The starting design was a 66-residue, three-helix minibinder against an RNA pyrophosphohydrolase from Sulfuracidifex. The structures and binding effects described here, however plausible, were all computed and not measured.

Target sequence: MNDYRRTCLAIVRKKGEFLMFLKKKGLGEGYYNFPGGKVEKGEKPCECAVRELKEETCLNGEELEKVGEITYRLDDGEISQMSIYEIKKYNGELCESDEGRPLWVKEIPLDKMWEDDKVWIPMVMSGKKVKCEFLFSSDWKQYHGGECKEASF

Starting binder: SVRSLLESALREVEAGNFEEAERLLMQAYRVLKFLGPYGDITEEEAEEYGAYVLRRLRERRAEAAQ

Computed backbone of the complex, before any changes:
């Protein structure tokens, strides 16, 4: 097993809208992202997606479909991997916290998102499943490019 | 690291490079959320320092607009 950082991301759709999380204070205040975070010790990436969805939005994910896998390579050789799940079925009602507010958006604000997000997000939103590789400087300051390919899981 | 990103963002704020400062802050938020703070800063310290840098950015941007 490779010793690298693993992350998860949850995509929820409803009537042509997407669930996002608006950070309300601290680092990231005013920015949108999808529910997600770090995969914890002993946790599978799909369990991470369910946990982060619950923590950030109060929704209980019931059926998941993997729709993406992104490998981030740093120029010092470090690797991290993000697993992206679409939540096909869920229950519960959205909740707001001091950290942020979940909300439904019709258009993902790509102009206010990271450069690599602008590559994979349109593909996934069009119904494709993707495997991507993106390169960054070891301090994460510089994006060195990358690509996504349609895939199956 | 998150600390390095935040320190660079603050330098850009003080230099008046507000768009670059904002980009680095967004990147720091992303790294903190998905990768954690690395060993040179705690999550709490990163949130506090990040909030400080963001406040400085807003202050300097407002000063430049007058």
């Amino acid at each position: 097993m490779n010793d690298y950082r693993r992350t998860c991301l949850a995509i929820v759709r409803k009537k042509g809208e997407f669930l996002m999380f608006l950070k309300k204070k601290g680092l990231g205040e005013g920015y949108y992202n999808f529910p997600g975070g770090k995969v914890e010790k002993g946790e599978k990436p799909c369990e991470c997606a369910v946990r982060e969805l619950k923590e950030e939005t109060c929704l209980n994910g019931e059926e998941l479909e993997k729709v993406g896998e992104i490998t981030y390579r740093l120029d010092d050789g470090e690797i991290s991997q993000m697993s992206i799940y679409e939540i096909k079925k869920y229950n519960g009602e959205l909740c707001e916290s001091d950290e942020g507010r979940p909300l439904w958006v019709k258009e993902i604000p790509l102009d206010k998102m990271w450069e690599d997000d602008k590559v994979w997000i349109p593909m996934v939103m069009s119904g494709k499943k993707v495997k991507c590789e993106f390169l960054f400087s070891s301090d994460w300051k510089q994006y060195h490019g990358g690509e996504c390919k349609e895939a199956s899981f | 690291s998150v600390r390095s990103l935040l320190e660079s963002a603050l330098r850009e704020v003080e230099a008046g490079n507000f768009e670059e400062a904002e980009r680095l802050l967004m990147q720091a938020y992303r790294v903190l959320k998905f990768l954690g703070p690395y060993g040179d800063i705690t999550e709490e310290e990163a949130e506090e320092y990040g909030a400080y840098v963001l406040r400085r950015l807003r202050e300097r941007r407002a000063e430049a607009a007058q």

The binder's second helix made most of the contacts, touching target Tyr31, Trp114 and Trp140 and reaching the strands that carry target Arg5 and Thr7. The first helix lay against target Leu27, Trp140 and Lys141, while the third ran along the target stretch from Lys23 to Glu29. Each mutant was built on and compared with the best design so far, called the reference, beginning with this one.

## Methionine 26 to leucine

Predicted affinity after changing methionine 26 to leucine stood about level with that of the reference, which stayed in place. Like methionine, leucine rested against target Tyr31, Met113 and Trp114 and made a backbone hydrogen bond to Trp114. These similarly sized hydrophobic side chains seemed interchangeable in this second-helix position.

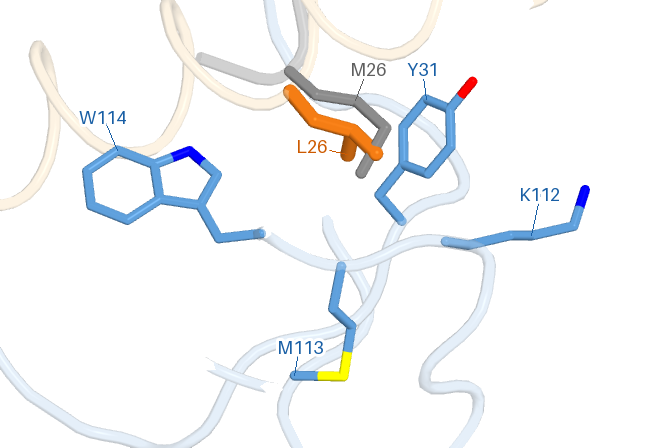
Methionine 26 to leucine near target Tyr31, Met113 and Trp114, with the old side chain gray, the new one orange and target residues blue. Only one of the repeated predictions is pictured each time, with dashes for its possible hydrogen bonds; only those that persist from model to model count as bonds in the text.

## Valine 31 to alanine

The valine 31 to alanine substitution reduced predicted affinity and was dropped. Binder Val31 had leaned on target Trp140, whereas alanine only grazed target Lys38. A lone methyl group was probably too short to cover the tryptophan ring, although contacts also shifted elsewhere along the second helix.

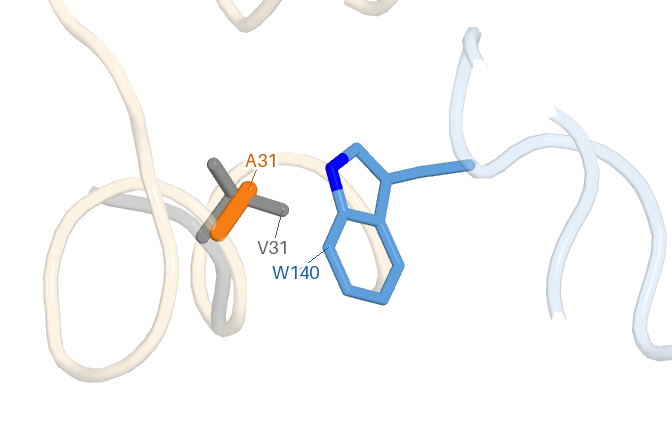
Valine 31 to alanine, shown with target Trp140.

## Tyrosine 29 to leucine

With tyrosine 29 changed to leucine, the binder was predicted to bind about equally well, so the reference stood. Leucine kept tyrosine's contacts with target Lys23, Leu27 and Gly28 but traded target Tyr31 for Trp114. Neither the aromatic ring nor its hydroxyl appeared essential.

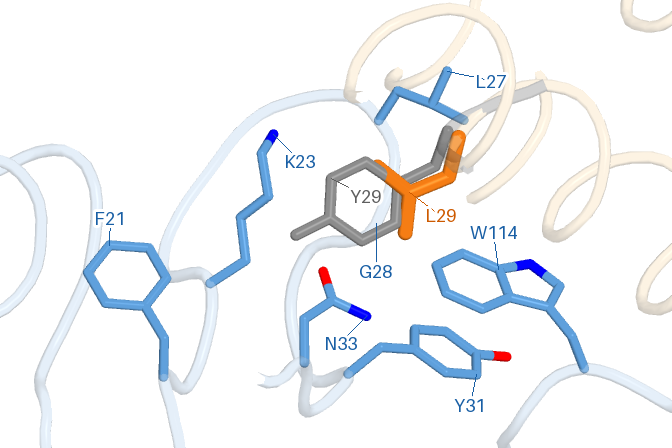
Tyrosine 29 to leucine among target Lys23, Leu27, Gly28, Tyr31 and Trp114.

## Tyrosine 29 to methionine

When tyrosine 29 to methionine was applied, predicted binding went up, and this mutant became the reference. Methionine gave up target Lys23 but stayed against target Leu27, Gly28 and Tyr31. Binder Glu22 gained a salt bridge to target Lys112, and binder Arg58 a hydrogen bond to the target Glu29 backbone.

That salt bridge had also appeared with leucine, so it could hardly be the whole explanation. A flexible, unbranched chain may simply have fitted better than either the ring or the branched leucine.

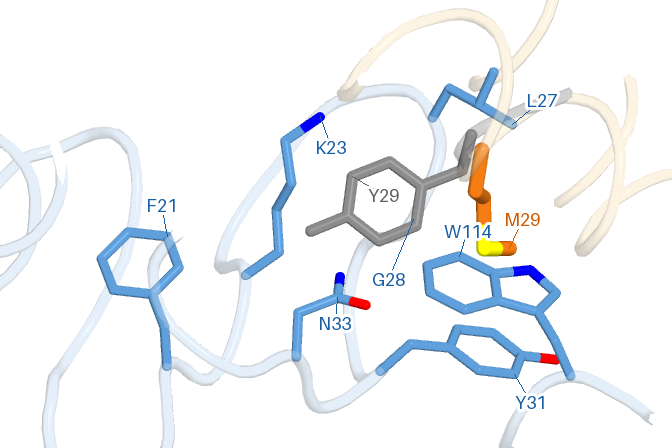
Tyrosine 29 to methionine beside target Lys23, Leu27, Gly28 and Tyr31.

## Arginine 58 to lysine

Predicted binding with arginine 58 changed to lysine worsened, and arginine stayed. From the third helix, it had made both a salt bridge and a hydrogen bond to the backbone of target Glu29, which lysine scarcely reached. Charge alone was apparently not enough without arginine's longer, forked hydrogen-bonding group.

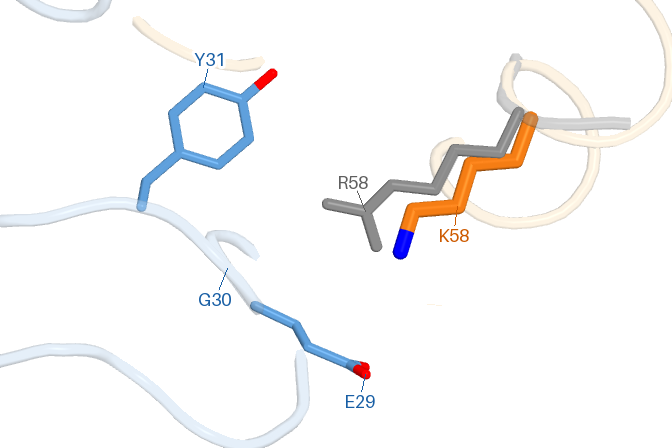
Arginine 58 to lysine next to target Glu29.

## Methionine 26 to tryptophan

Modelled affinity after changing methionine 26 to tryptophan was roughly level with the reference, so methionine remained. Tryptophan still met target Tyr31, Met113 and Trp114, but lost target Lys112 and the backbone hydrogen bond to Trp114. Binder Arg23 picked up contacts with Trp114, perhaps compensating, while the bridge from binder Glu22 to Lys112 disappeared. The site tolerated bulk without rewarding it.

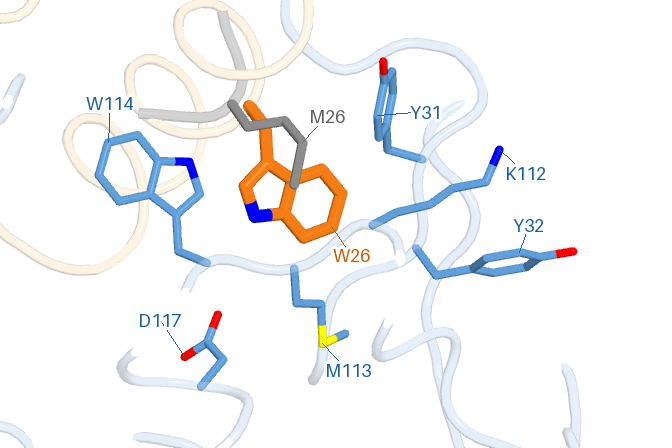
Methionine 26 to tryptophan near target Tyr31, Lys112, Met113 and Trp114.

## Valine 31 to leucine and lysine 33 to leucine

Together, the valine 31 to leucine and lysine 33 to leucine substitutions lowered predicted affinity, and neither was kept. Binder Leu31 still touched target Trp140 and added a backbone hydrogen bond to target Lys38. Binder Leu33 touched only target Lys23, losing lysine's salt bridge to target Glu56 and hydrogen bond to the target Gly36 backbone. Stripping the charge from that polar site was the likelier cause, but neither change was tested alone.

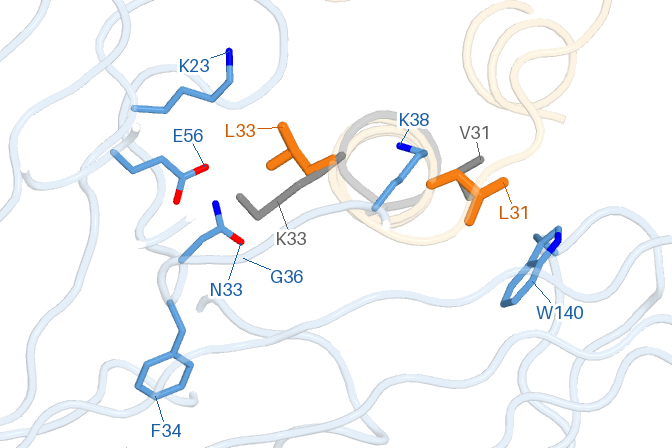
Valine 31 to leucine and lysine 33 to leucine, with target Lys23, Gly36, Lys38, Glu56 and Trp140.

## Glutamate 22 to glutamine

With glutamate 22 changed to glutamine, the binder was expected to bind far worse, and the mutant was set aside. Glutamate had lain against target Tyr31, hydrogen-bonded to it and formed a salt bridge with target Lys112. Glutamine was left with only a glancing touch on Tyr31. The shapes are nearly identical, so the negative charge probably held this whole arrangement together.

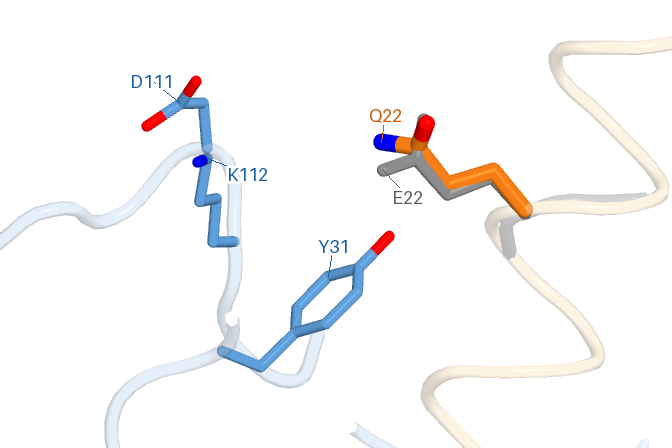
Glutamate 22 to glutamine facing target Tyr31 and Lys112.

## Arginine 30 to glutamate

When arginine 30 to glutamate was applied, computed binding went down, leaving the reference unchanged. Arginine had lain against target Trp114 and Trp140, hydrogen-bonded to target Tyr72 and paired with target Asp116. Glutamate lost all of this and put a negative charge close to target Asp116 and Asp117, where repulsion would be expected.

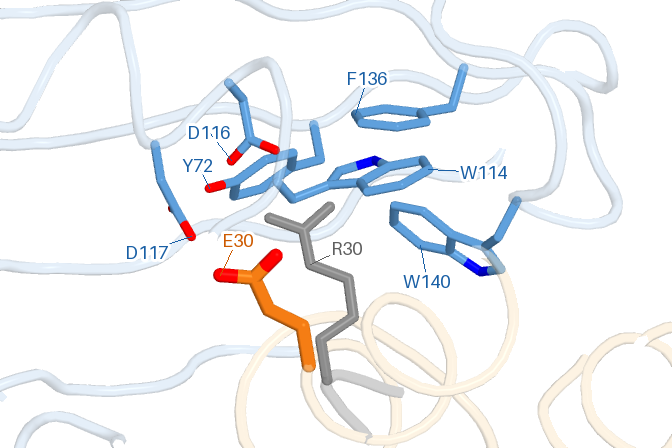
Arginine 30 to glutamate among target Tyr72, Trp114, Asp116, Asp117 and Trp140.

## Serine 1 to methionine and phenylalanine 34 to tyrosine

Predicted binding improved with serine 1 changed to methionine and phenylalanine 34 to tyrosine, and the double mutant became the reference. At the binder's N-terminus, serine had only brushed target Asp139, whereas methionine settled against target Ser138, Asp139 and Trp140.

Binder Tyr34 kept contact with target Thr7, Leu9 and Gly36, and exchanged target Gly37 and Trp114 for Met82. It also made a hydrogen bond from its backbone to Thr7 and another to the backbone of target Phe34. Either the added hydrophobic surface or the new hydroxyl could have helped, and the credit could not be divided.

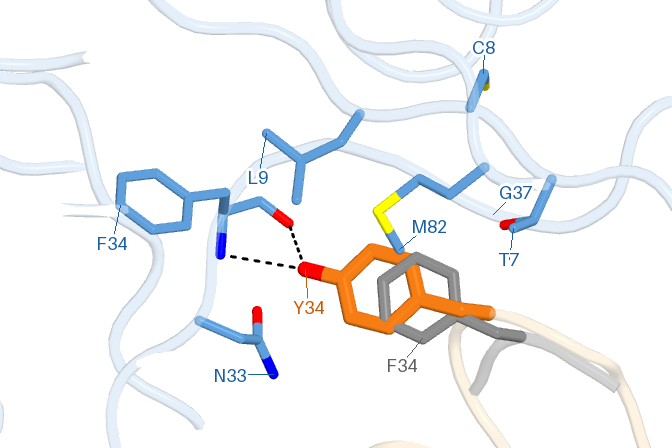
Phenylalanine 34 to tyrosine near target Thr7, Leu9, Phe34 and Met82.

## Arginine 23 to threonine

Predicted affinity after changing arginine 23 to threonine fell below that of the reference, so arginine was retained. It had rested on target Trp114, with a backbone hydrogen bond there, and reached across to bond with the target Lys141 backbone. Threonine made no lasting contact and was presumably too short to span the gap.

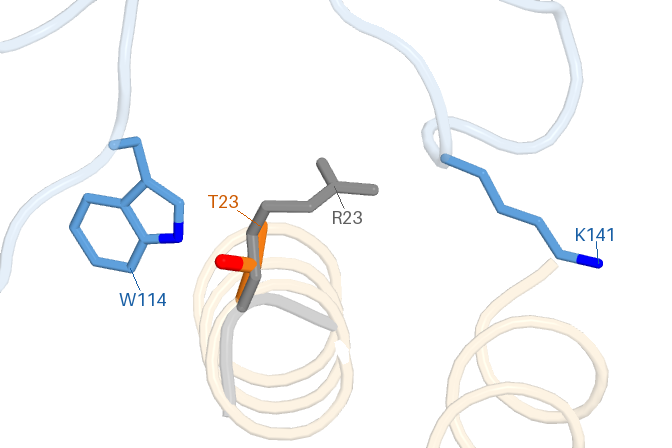
Arginine 23 to threonine, shown with target Trp114 and Lys141.

## Tyrosine 34 to glutamate

The tyrosine 34 to glutamate substitution sharply reduced predicted affinity and was discarded. Only the backbone hydrogen bond to target Thr7 survived. Gone were the ring's contacts with target Thr7, Leu9, Gly36 and Met82, and the bond to the target Phe34 backbone. A carboxylate was probably a poor match for this largely nonpolar pocket.

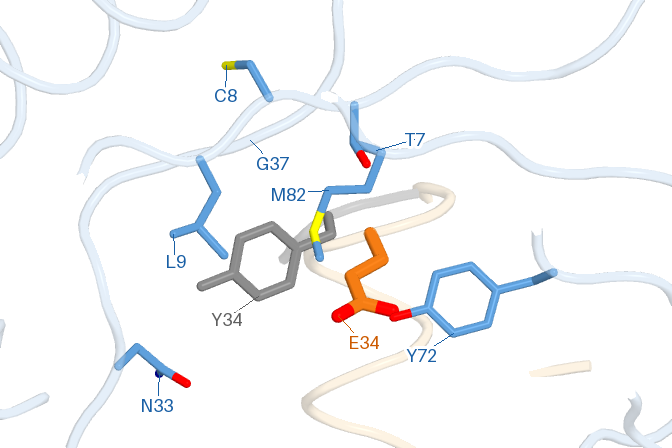
Tyrosine 34 to glutamate near target Thr7, Leu9 and Met82.

## Leucine 35 to histidine

With leucine 35 changed to histidine, the binder was predicted to bind better, and this became the reference. Sitting at the end of the second helix, histidine kept leucine's contact with target Trp140 and its backbone hydrogen bond to target Arg5. It no longer lay against Arg5, but met target Tyr72 and Ser80 and hydrogen-bonded to the serine.

A polar ring plausibly suited this mix of aromatic and hydroxyl groups. Binder Leu32, Lys33 and Gly36 also gained backbone hydrogen bonds to target Lys38, which may have contributed.

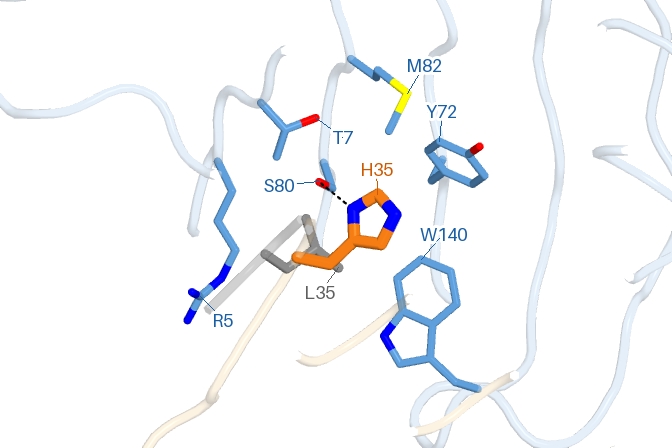
Leucine 35 to histidine among target Arg5, Tyr72, Ser80 and Trp140.

## Tyrosine 38 to phenylalanine and glycine 50 to glutamate

When tyrosine 38 to phenylalanine and glycine 50 to glutamate were applied together, predicted binding went down, and both were dropped. In the loop after the second helix, binder Phe38 still touched target Arg5 and Trp140 but lacked the hydroxyl that had bonded to Trp140. Binder Glu50 replaced a faint contact with target Leu27 by a salt bridge to target Lys23. That gain evidently fell short, though the cost could not be assigned to either substitution.

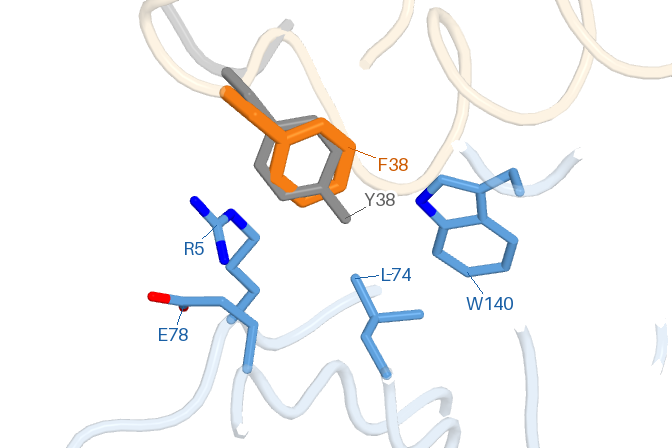
Tyrosine 38 to phenylalanine beside target Arg5 and Trp140.

## Leucine 6 to arginine

Modelled binding with leucine 6 changed to arginine worsened greatly, so leucine stayed. This first-helix residue had sat against target Leu27, whereas arginine found no stable partner, and binder Met29 lost Leu27 as well. A charged side chain probably disrupted the hydrophobic cluster around that target leucine.

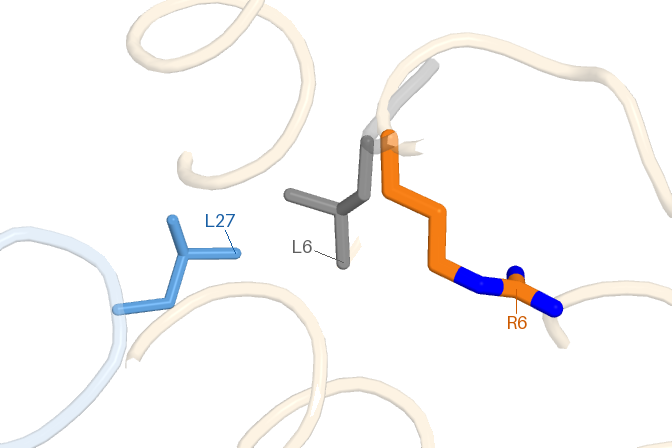
Leucine 6 to arginine next to target Leu27.

## Tyrosine 34 to arginine

Computed affinity after changing tyrosine 34 to arginine stood below that of the reference, and tyrosine remained. Arginine kept target Met82 and gained a salt bridge to target Asp117 and a backbone hydrogen bond to target Thr7. However, it lost target Leu9, Gly36 and the bond to the target Phe34 backbone. Its long chain and acidic partner may explain why it cost less than glutamate had, but the pocket seemed to prefer a ring.

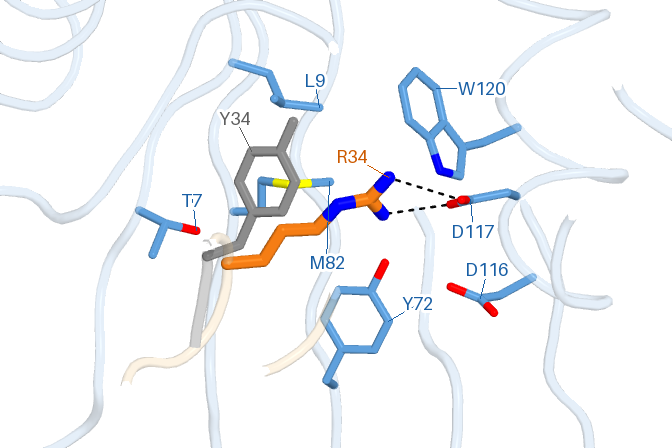
Tyrosine 34 to arginine near target Thr7, Leu9, Met82 and Asp117.

## Glutamine 27 to leucine and alanine 51 to proline

The paired glutamine 27 to leucine and alanine 51 to proline substitutions greatly reduced predicted affinity and were not kept. Binder Leu27 still touched target Trp114 and Trp140 but lost glutamine's hydrogen bond to the Trp140 backbone. Binder Pro51 met target Gly26 just as alanine had, while binder Met1 and Leu5 lost Trp140. The missing bond, proline straining the third helix, or both could have been responsible.

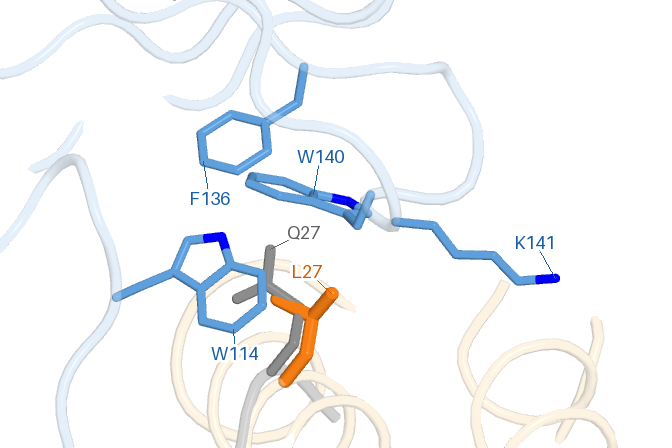
Glutamine 27 to leucine, shown with target Trp114 and Trp140.

## Glutamate 47 to glutamine

With glutamate 47 changed to glutamine, the binder was expected to bind about as well, and the reference stood. The salt bridge from this third-helix residue to target Lys23 became a hydrogen bond. The side chain still bonded to the target Leu27 backbone, although a bond between the two backbones was lost. Here, unlike at binder position 22, a neutral amide appeared sufficient.

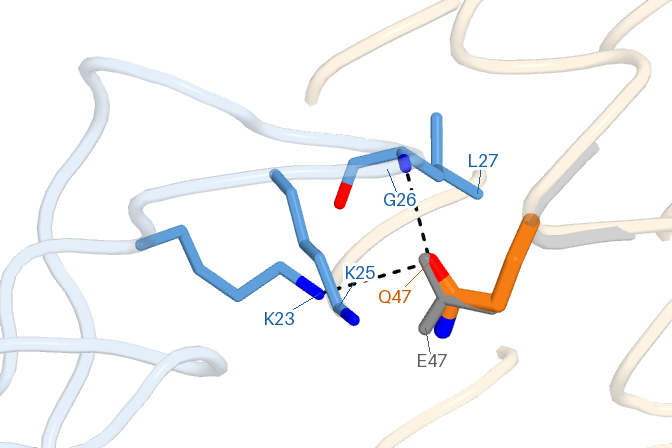
Glutamate 47 to glutamine beside target Lys23 and Leu27.

## Histidine 35 to proline

When histidine 35 to proline was applied, predicted binding dropped steeply, so histidine stayed. Proline still touched target Tyr72 and Trp140, but bonded to target Ser80 only through its backbone and lost the hydrogen bond to target Arg5. Binder Lys33 also lost its bond to target Lys38. Rigid and lacking an amide hydrogen, proline may have distorted the end of the helix.

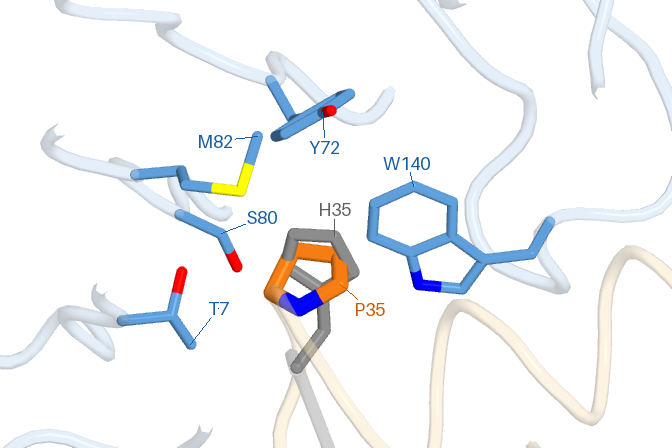
Histidine 35 to proline among target Tyr72, Ser80 and Trp140.

## What the predictions favored

The best design carried serine 1 to methionine, tyrosine 29 to methionine, phenylalanine 34 to tyrosine and leucine 35 to histidine. It was predicted to bind far better than the start, with a confidently modelled interface.

Best binder: MVRSLLESALREVEAGNFEEAERLLMQAMRVLKYHGPYGDITEEEAEEYGAYVLRRLRERRAEAAQ

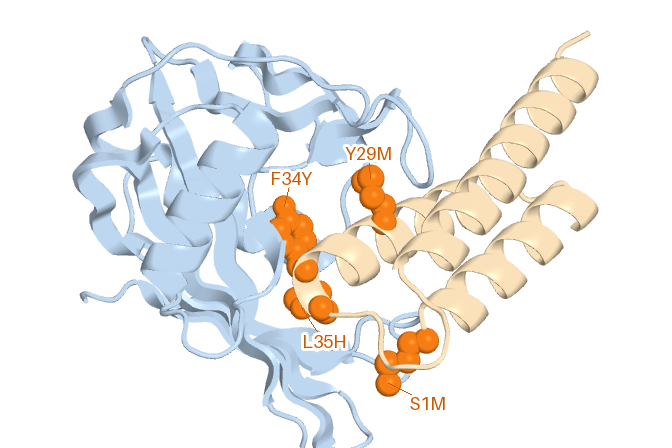
The whole final complex, with the target pale blue, the binder pale orange and side chains that differ from the start as orange spheres.

The second helix carried most of the interface. At its end, the predictions favored binder Tyr34 in the pocket formed by target Leu9 and Met82, and binder His35 against target Tyr72 and Ser80. They favored hydrophobic cover for target Leu27 from binder Leu6 and Met29, and for target Trp140 from binder Val31 and possibly Met1.

Matched charges were also preferred: binder Glu22 at target Tyr31 and Lys112, binder Arg30 at target Asp116 and Asp117, and binder Arg58 at target Glu29. Binder Arg23 did better than a short residue beside target Trp114. The support for binder Gln27, Lys33 and Tyr38 was weaker, coming only from double mutants. Binder position 26 accepted several hydrophobic residues, and position 47 an acid or an amide.

The predictions argued against charges at binder positions 6 and 34, an acid at 30, neutralizing 22, shortening 23, 31 or 58, and proline at 35. A new salt bridge did not appear to be worth the loss of a well-fitted ring.